Q: The target is the Streptomyces twitching motility protein PilT, possibly a single domain of it: MTAHVVYDSGALIAVERGSAKFRYLHRTWRAAGITPVVPGPVLAQVWRGGARQYALAEFLKQCRVHVAYTVDDYRRAGWMLGHADLPNKQRPDAVDALVVLTAVLHHTDTVVTSDPADVAACAATLDWKLDPVVV

The starting binder is an antibody Fv: VH: EVQLLESGGGLVQPGGSLRLSCAASGLTFSDYAMTWVRQAPGKGLEWVSGISSYGGRTYYADSVKGRFTISRDNSKNTLYLQMNSLRAEDTAVYYCAKPGINYNSEGYWGQGTLVTVSS VL: DIQMTQSPSSLSASVGDRVTITCRSSQGILDYFAWYQQKPEKAPQSLIYAASYLQSGVPSRFSGSGSGTDFTLTISNLQPEDFATYYCQQLYSYPQTFGGGTKVEIK

Co-folded model of the target and the binder:
């Protein structure tokens, strides 16, 4: 069975910045038959239509972009935002919740992120234990 | 094996106080929201209170709001319920529970502790 | 508050029967829904969580279905040990209310 990992915007930014660590992890997962998933809303966070877009476009050919969310998926994302427990005034945004939901939909606890606190707060509302990979 | 073990129940006069504890083992307690549920003799289940995994959010049934305080100490894997201004209608078996939320998060119940409020 | 209307309040059935218990919420709750079994003088036990997932150790003759407002617990091939009271609970909104219970009696 092919396993999955989920990439948030921090992962895609790491590609654009040429992170050797992340490129190694990505190649390792692909060689092991693990399919990376990019939530469609994450793509919207990073896509700007400039020179760095070429590298991102080539990278995305190696990923599955998940765009098919139901109305109930969006309701669950909103529910997570309403119940997230963070120690400061800052709360996760809708994309953080959709990243976590995408991980649940793909039966994975692995999310590649530059800011694990927000995704962890969303995941905690579902008793979903994330294993974040920080980039 | 997950175990939830309640303690602190007993006989108390109206207006009195009790503190219930629930010792958890076999799970990473700090990952999970927890609840108290009670059952009066011969009656159904009544949700009493809930608390988020970090303890930053607490919730109460209207019947206990202002009198009961839920708390947790994640370093001790323990859930608490401070019950003040007890009334006869608070007489029940009190259960500690971890609800199941998704396919990767099963539910668990303790064995219960009896609270009797009687003059 | 979300009201959980559970029916029937009681039923009698024979060993081997297929029985169905229903629970309806007063508003949509997604799949934030659980079924519990409670035998006399015992604590409740988790039976079904997230509307349709079977708790570890529960026989496969139990199944749960539904989402939104209408939920069903089905017991196929009813056994003598299934004599119990069954409760539903919504976990969507606080207070996380229970249904009134269904007492299943074996003929």

Where do they meet?

A: On target helices carrying R76, W79, H83 and L126, and loops carrying D85, D127 and K129. Structures and binding outcomes here are all computed, not measured. Numbering is sequential along each chain, and residues without a heavy-chain or light-chain label are the target's. Each trial modifies the template, the best design so far.

Q: Trial 1 is heavy-chain G55H + light-chain Y32W. The glycine grazes D85, and the tyrosine rests against R76 and W79. Does this weaken or strengthen the predicted association?

A: Weakens it greatly. No reliable pose emerges, so contacts cannot explain the loss.

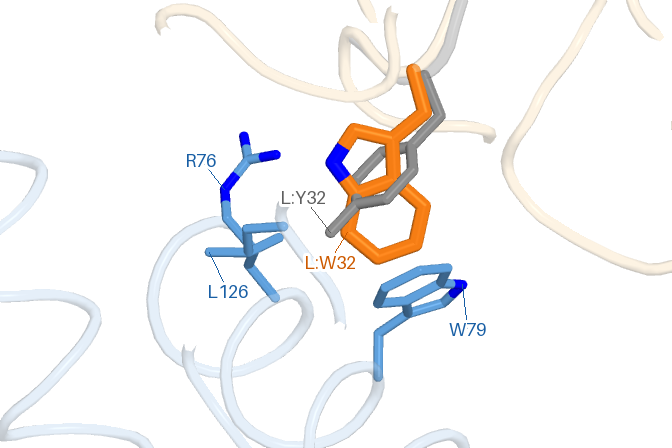
Light-chain Y32W overlaid on the template's pose near R76, W79 and L126, with the old side chain gray, the new orange and target residues blue. Dashes in these pictures mark polar contacts in a single prediction; the discussion ignores those that don't recur across predictions.

Q: Trial 2 is heavy-chain S52K + N102Y. The serine hydrogen-bonds to D85, the asparagine to the L126 backbone. Does this help or hurt the prediction?

A: Helps, and it becomes the template. The lysine reaches the H83 backbone, while the tyrosine hydrogen-bonds to R76 and lies against R76 and L126. The longer side chains may span the interface better, despite some lost contacts nearby.

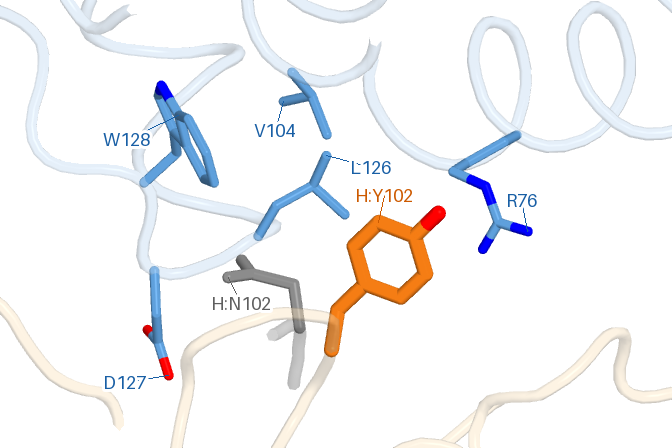
Heavy-chain N102Y near R76, V104 and L126.

Q: Trial 3 is heavy-chain P99R + light-chain Y32F. The proline brushes D127; the tyrosine hydrogen-bonds to R76 and contacts W79 and L126. Is the variant predicted to bind less well?

A: No, better, and both substitutions carry forward. The arginine bonds to the T125 backbone and takes over a salt bridge to D127 from heavy-chain K98. The phenylalanine keeps the nonpolar contacts. The arginine's double attachment plausibly contributes, though neither change is isolated.

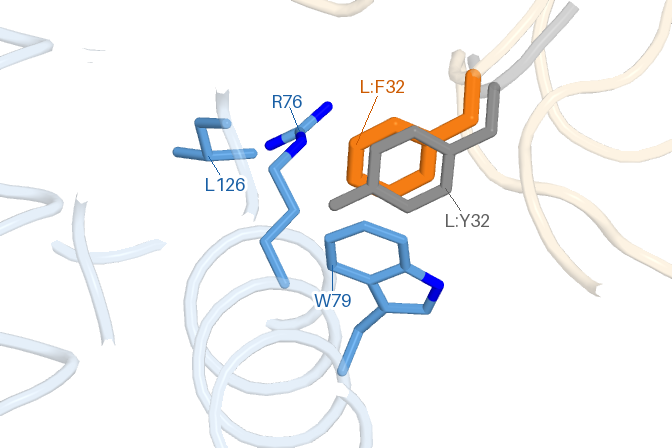
Light-chain Y32F near R76, W79 and L126.

Q: Trial 4 is heavy-chain I101Y + light-chain Y92N. The isoleucine contacts W79, L126 and D127; the tyrosine lies against W79, its backbone bonding to W79 and H83. Is the modelled association weaker or stronger?

A: Much weaker. The new tyrosine misses D127, and the asparagine hydrogen-bonds to W79 but gives up the packing and the H83 bond. A polar bond may poorly replace a ring against tryptophan.

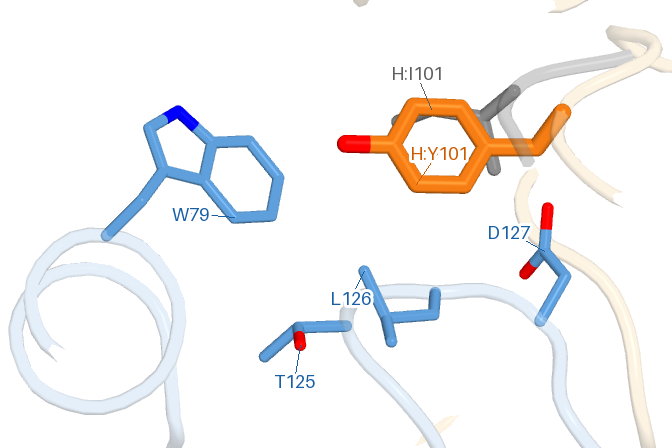
Heavy-chain I101Y near W79, L126 and D127.

Q: Trial 5 is heavy-chain Y54G + light-chain F32Y. The tyrosine covers D85, A121 and A124, the phenylalanine W79 and L126. Is this expected to help or hurt?

A: It hurts. The restored tyrosine keeps both contacts, but glycine makes no lasting contact, so the uncovered patch is the likelier cause.

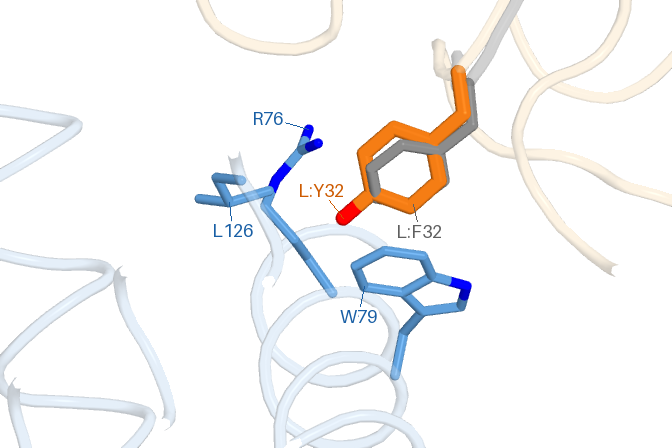
Light-chain F32Y near R76, W79 and L126.

Q: Trial 6 is heavy-chain R57S + Y102Q. The arginine now salt-bridges D85; the tyrosine bonds to R76 and touches V104 and L126. Does predicted binding fall below the template's?

A: No, it is about equal, and the template stays. Serine hydrogen-bonds to D85, and glutamine bonds to the L126 backbone while contacting L126 and W128. These contacts may compensate for those lost.

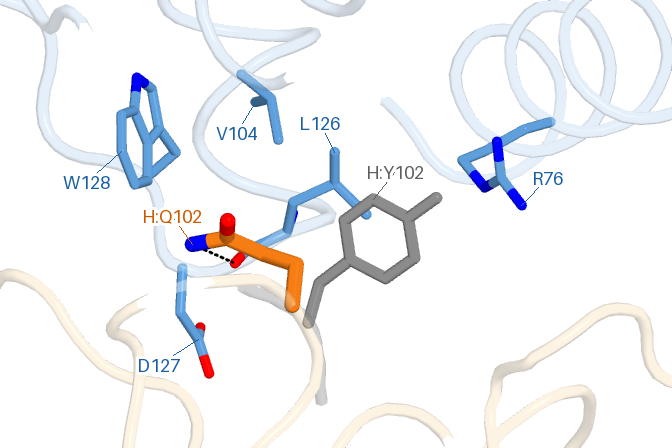
Heavy-chain Y102Q near R76, L126 and W128.

Q: Trial 7 is light-chain F32V + Y92L. Both original rings lie against W79, the phenylalanine also against L126. Does this weaken or strengthen the computed association?

A: Weakens it sharply, leaving no trustworthy pose. Smaller aliphatic side chains may cover the broad tryptophan ring poorly.

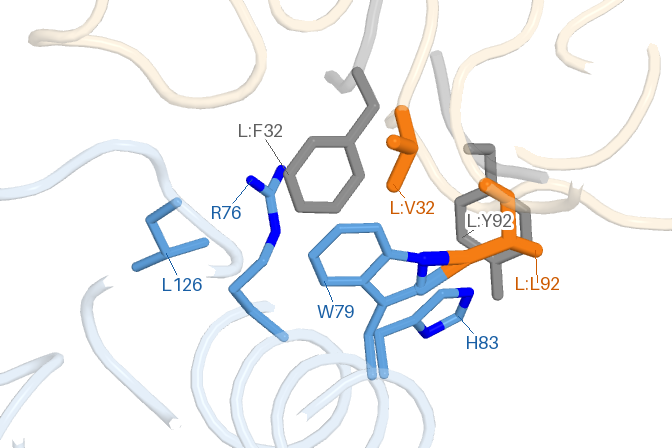
Light-chain Y92L and F32V near R76, W79, H83 and L126.

Q: Trial 8 is heavy-chain A33K + Y54W. The alanine's backbone bonds to D127, and the tyrosine covers D85, A121 and A124. Does the prediction say help or hurt?

A: Hurt, badly. Tryptophan only skims D85. Lysine bonds to the T125 backbone, while heavy-chain R99 loses its bonds to T125 and D127, suggesting competition for one spot.

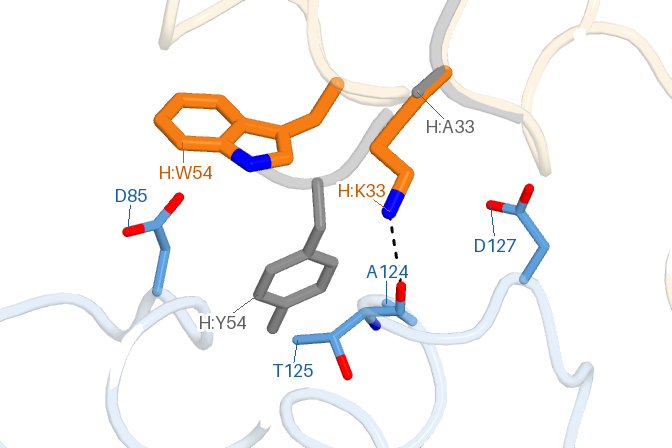
Heavy-chain Y54W and A33K near D85, A124, T125 and D127, with the old binder overlaid on the new pose.

Q: Trial 9 is heavy-chain R99N + light-chain L30E. The arginine holds T125 and D127; the leucine sits against D72, R75 and R76. Is the variant expected to bind less well?

A: Yes, far less well, with no dependable pose. Asparagine cannot form the salt bridge, and glutamate may sit badly beside D72 despite the neighbouring arginines.

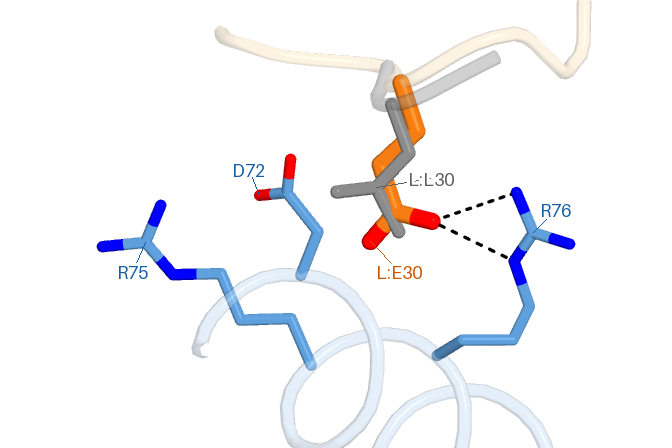
Light-chain L30E near D72, R75 and R76.

Q: Trial 10 is heavy-chain Y32F + R99Y. The tyrosine leans on D127, which the arginine binds along with T125. Does the predicted association weaken or strengthen?

A: It weakens. Phenylalanine preserves its contact, but the new tyrosine hardly reaches D127. Losing the charge pair and backbone bond probably outweighs a new bond from heavy-chain S105 to D127.

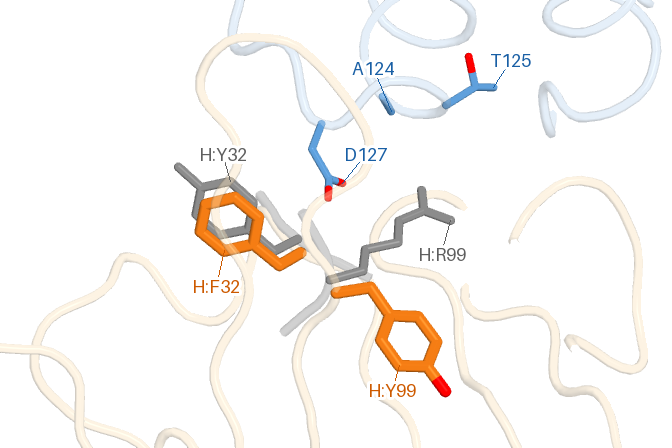
Heavy-chain R99Y and Y32F near A124, T125 and D127.

Q: Trial 11 is heavy-chain D31V + Y54R + R57Y + Y103S. In order, the old residues salt-bridge K129, cover D85, A121 and A124, salt-bridge D85, and touch V104. Does this help or hurt modelled binding?

A: Helps, and all four enter the template. Valine rests on K129, arginine salt-bridges D85 and reaches P87, tyrosine lies against D85, and serine grazes L126 and D127. The backbones of heavy-chain G100 and I101 gain bonds to D127. That loop may be better seated, but no single substitution can be credited.

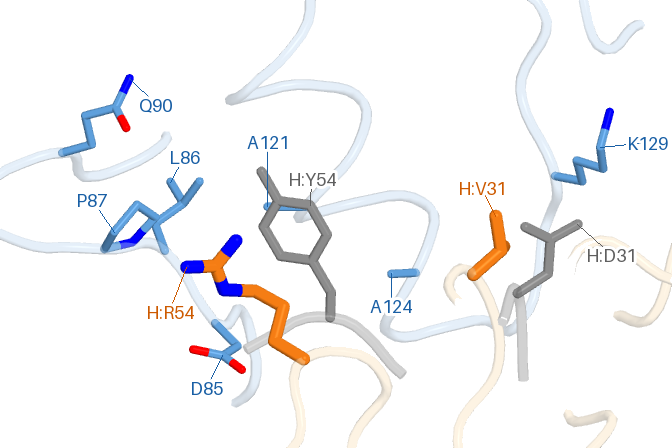
Heavy-chain Y54R and D31V near D85, P87 and K129.

Q: Trial 12 is heavy-chain R54G + R99N. The arginines salt-bridge D85 and D127, respectively. Is the variant predicted to bind less well than the template?

A: Yes, less well. Glycine loses steady contact, asparagine only brushes D127, and the heavy-chain G100 and I101 backbone bonds vanish. Heavy-chain K52 pairs with D85, apparently without making up the difference.

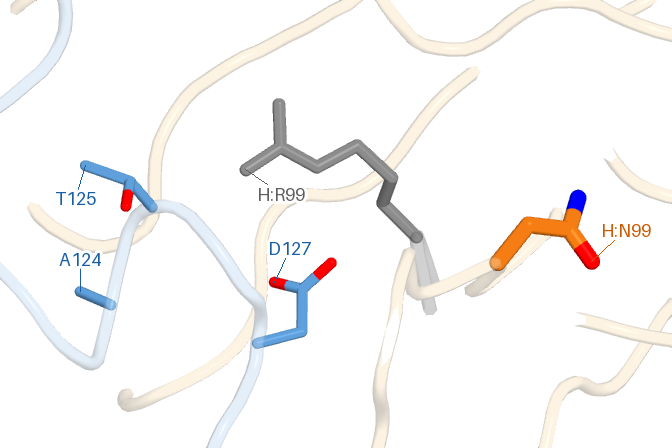
Heavy-chain R99N near A124, T125 and D127.

Q: Trial 13 is heavy-chain K52S + R54G + R99F + light-chain F32Y. The lysine bonds to the H83 backbone, the arginines to D85 and D127, and the phenylalanine touches R76, W79 and L126. Weaker or stronger in the prediction?

A: Far weaker. Serine and the glycine backbone bond to D85, the new phenylalanine skims D127, and tyrosine misses L126. Heavy-chain K98 regains D127, but removing three positive charges near two aspartates is probably costly.

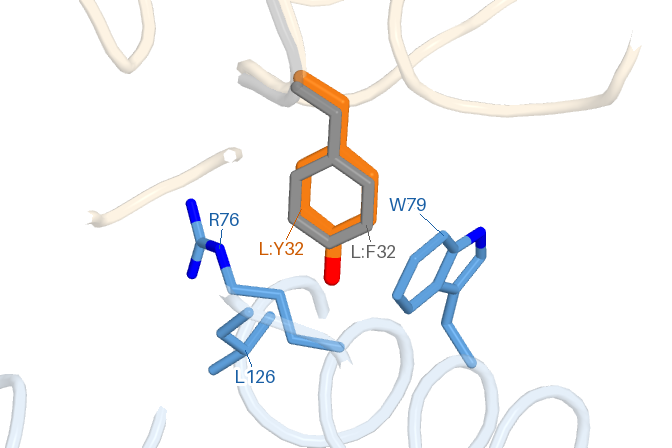
Light-chain F32Y near R76, W79 and L126.

Q: Trial 14 is light-chain L30M + Y92S. The leucine contacts D72, R75 and R76; the tyrosine lies against W79 and bonds to it through the backbone. Does this help or hurt predicted binding?

A: Hurts. Methionine trades D72 for W79, and serine keeps only the backbone bond. This again suggests that the ring matters, though methionine may share the blame.

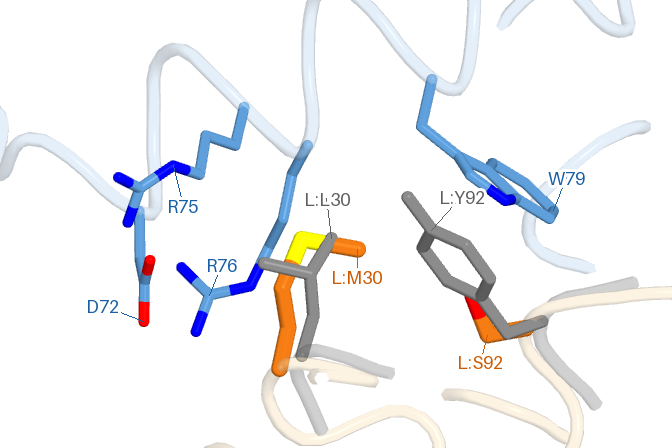
Light-chain L30M and Y92S near D72, R75, R76 and W79.

Q: Trial 15 is heavy-chain I101D + light-chain Y53N. The isoleucine nestles against W79 and L126, its backbone bonding to D127; the tyrosine grazes H107. Is the variant modelled as binding less well?

A: Yes, much less well, and no convincing pose forms. Aspartate plausibly suits neither that nonpolar patch nor the nearby charge of D127.

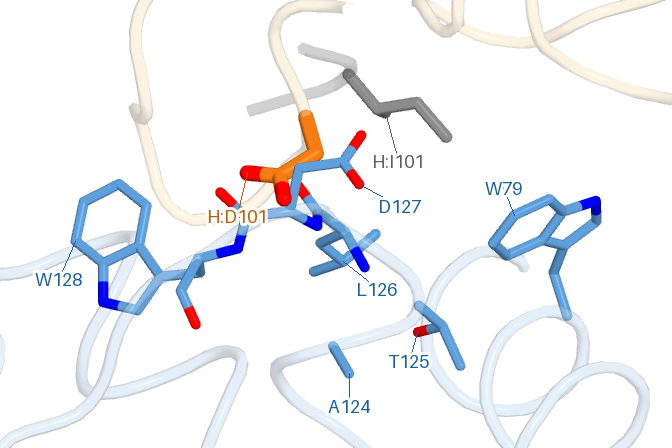
Heavy-chain I101D overlaid on the template's pose near W79, L126 and D127.

Q: Trial 16 is heavy-chain R99H + I101N. The arginine grips T125 and D127, and the isoleucine contacts W79, L126 and D127. Does this weaken or strengthen the expected association?

A: Weakens it severely, without a reliable pose. Histidine is shorter and mostly neutral, and asparagine is polar, so both the salt bridge and the hydrophobic packing probably suffer.

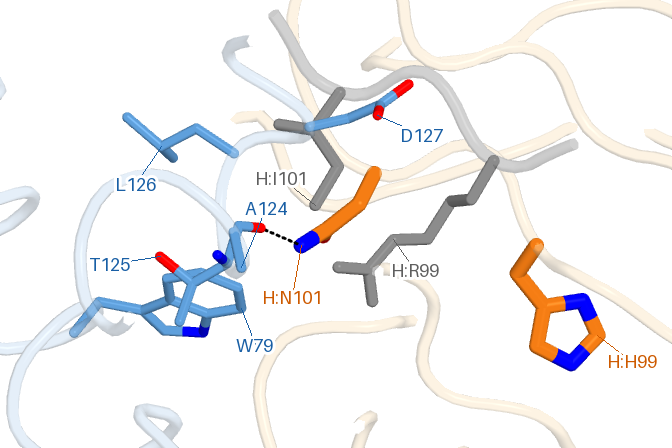
Heavy-chain I101N and R99H near W79, T125, L126 and D127.

Q: Trial 17 is heavy-chain I101Y + light-chain Y92V. Both old residues lie against W79, the isoleucine also against L126. Is this predicted to help or hurt?

A: It hurts greatly, and the pose is uncertain. As in trial 4, an oversized side chain at heavy-chain 101, the missing light-chain ring, or both could be responsible.

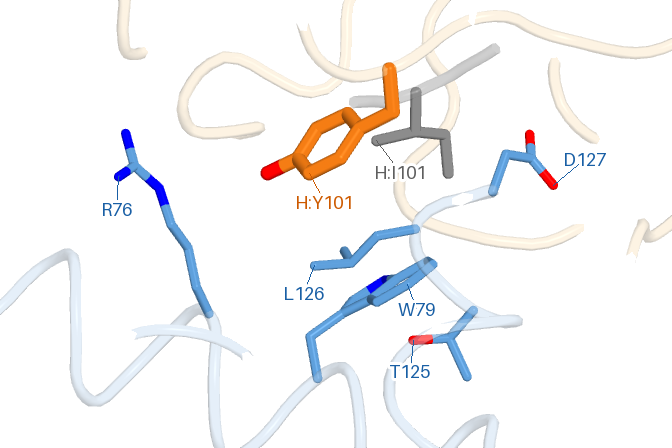
Heavy-chain I101Y near W79, L126 and D127.

Q: Which design is best overall?

A: The trial 11 template, predicted to bind far better than the start, with a confidently modelled interface. It carries heavy-chain D31V + S52K + Y54R + R57Y + P99R + N102Y + Y103S + light-chain Y32F.

Its sequence is: VH: EVQLLESGGGLVQPGGSLRLSCAASGLTFSVYAMTWVRQAPGKGLEWVSGIKSRGGYTYYADSVKGRFTISRDNSKNTLYLQMNSLRAEDTAVYYCAKRGIYSNSEGYWGQGTLVTVSS VL: DIQMTQSPSSLSASVGDRVTITCRSSQGILDFFAWYQQKPEKAPQSLIYAASYLQSGVPSRFSGSGSGTDFTLTISNLQPEDFATYYCQQLYSYPQTFGGGTKVEIK

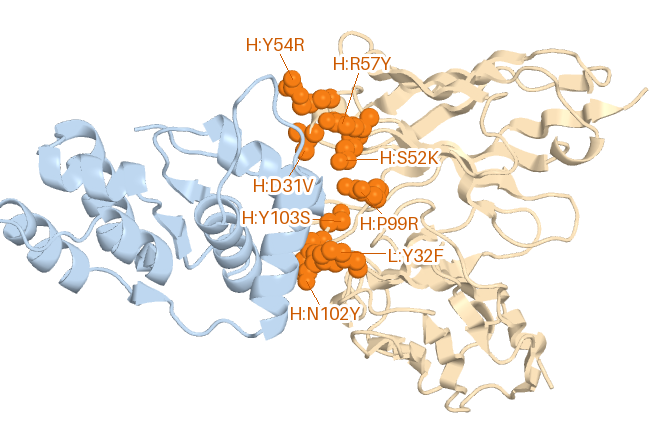
The final complex, with the target pale blue, the binder pale orange and side chains differing from the start as orange spheres.

Q: What does this target want from a binder?

A: The predictions favor positive side chains at its aspartates: heavy-chain R99 at D127, backed by backbone bonds from heavy-chain G100 and I101, and heavy-chain R54 at D85, with heavy-chain K52 reaching H83. Around W79 and L126 they favor hydrophobic packing from heavy-chain I101 and the rings of light-chain F32 and Y92. Light-chain L30 and D31 supply packing and a salt bridge at R76. Heavy-chain 57 and 102 appear more tolerant.

Substitutions always come in groups, so individual blame is uncertain. Still, the predictions argue against replacing heavy-chain R99, putting glycine at heavy-chain 54 or lysine at heavy-chain 33, making heavy-chain 101 polar or bulky, and stripping away the rings that face W79.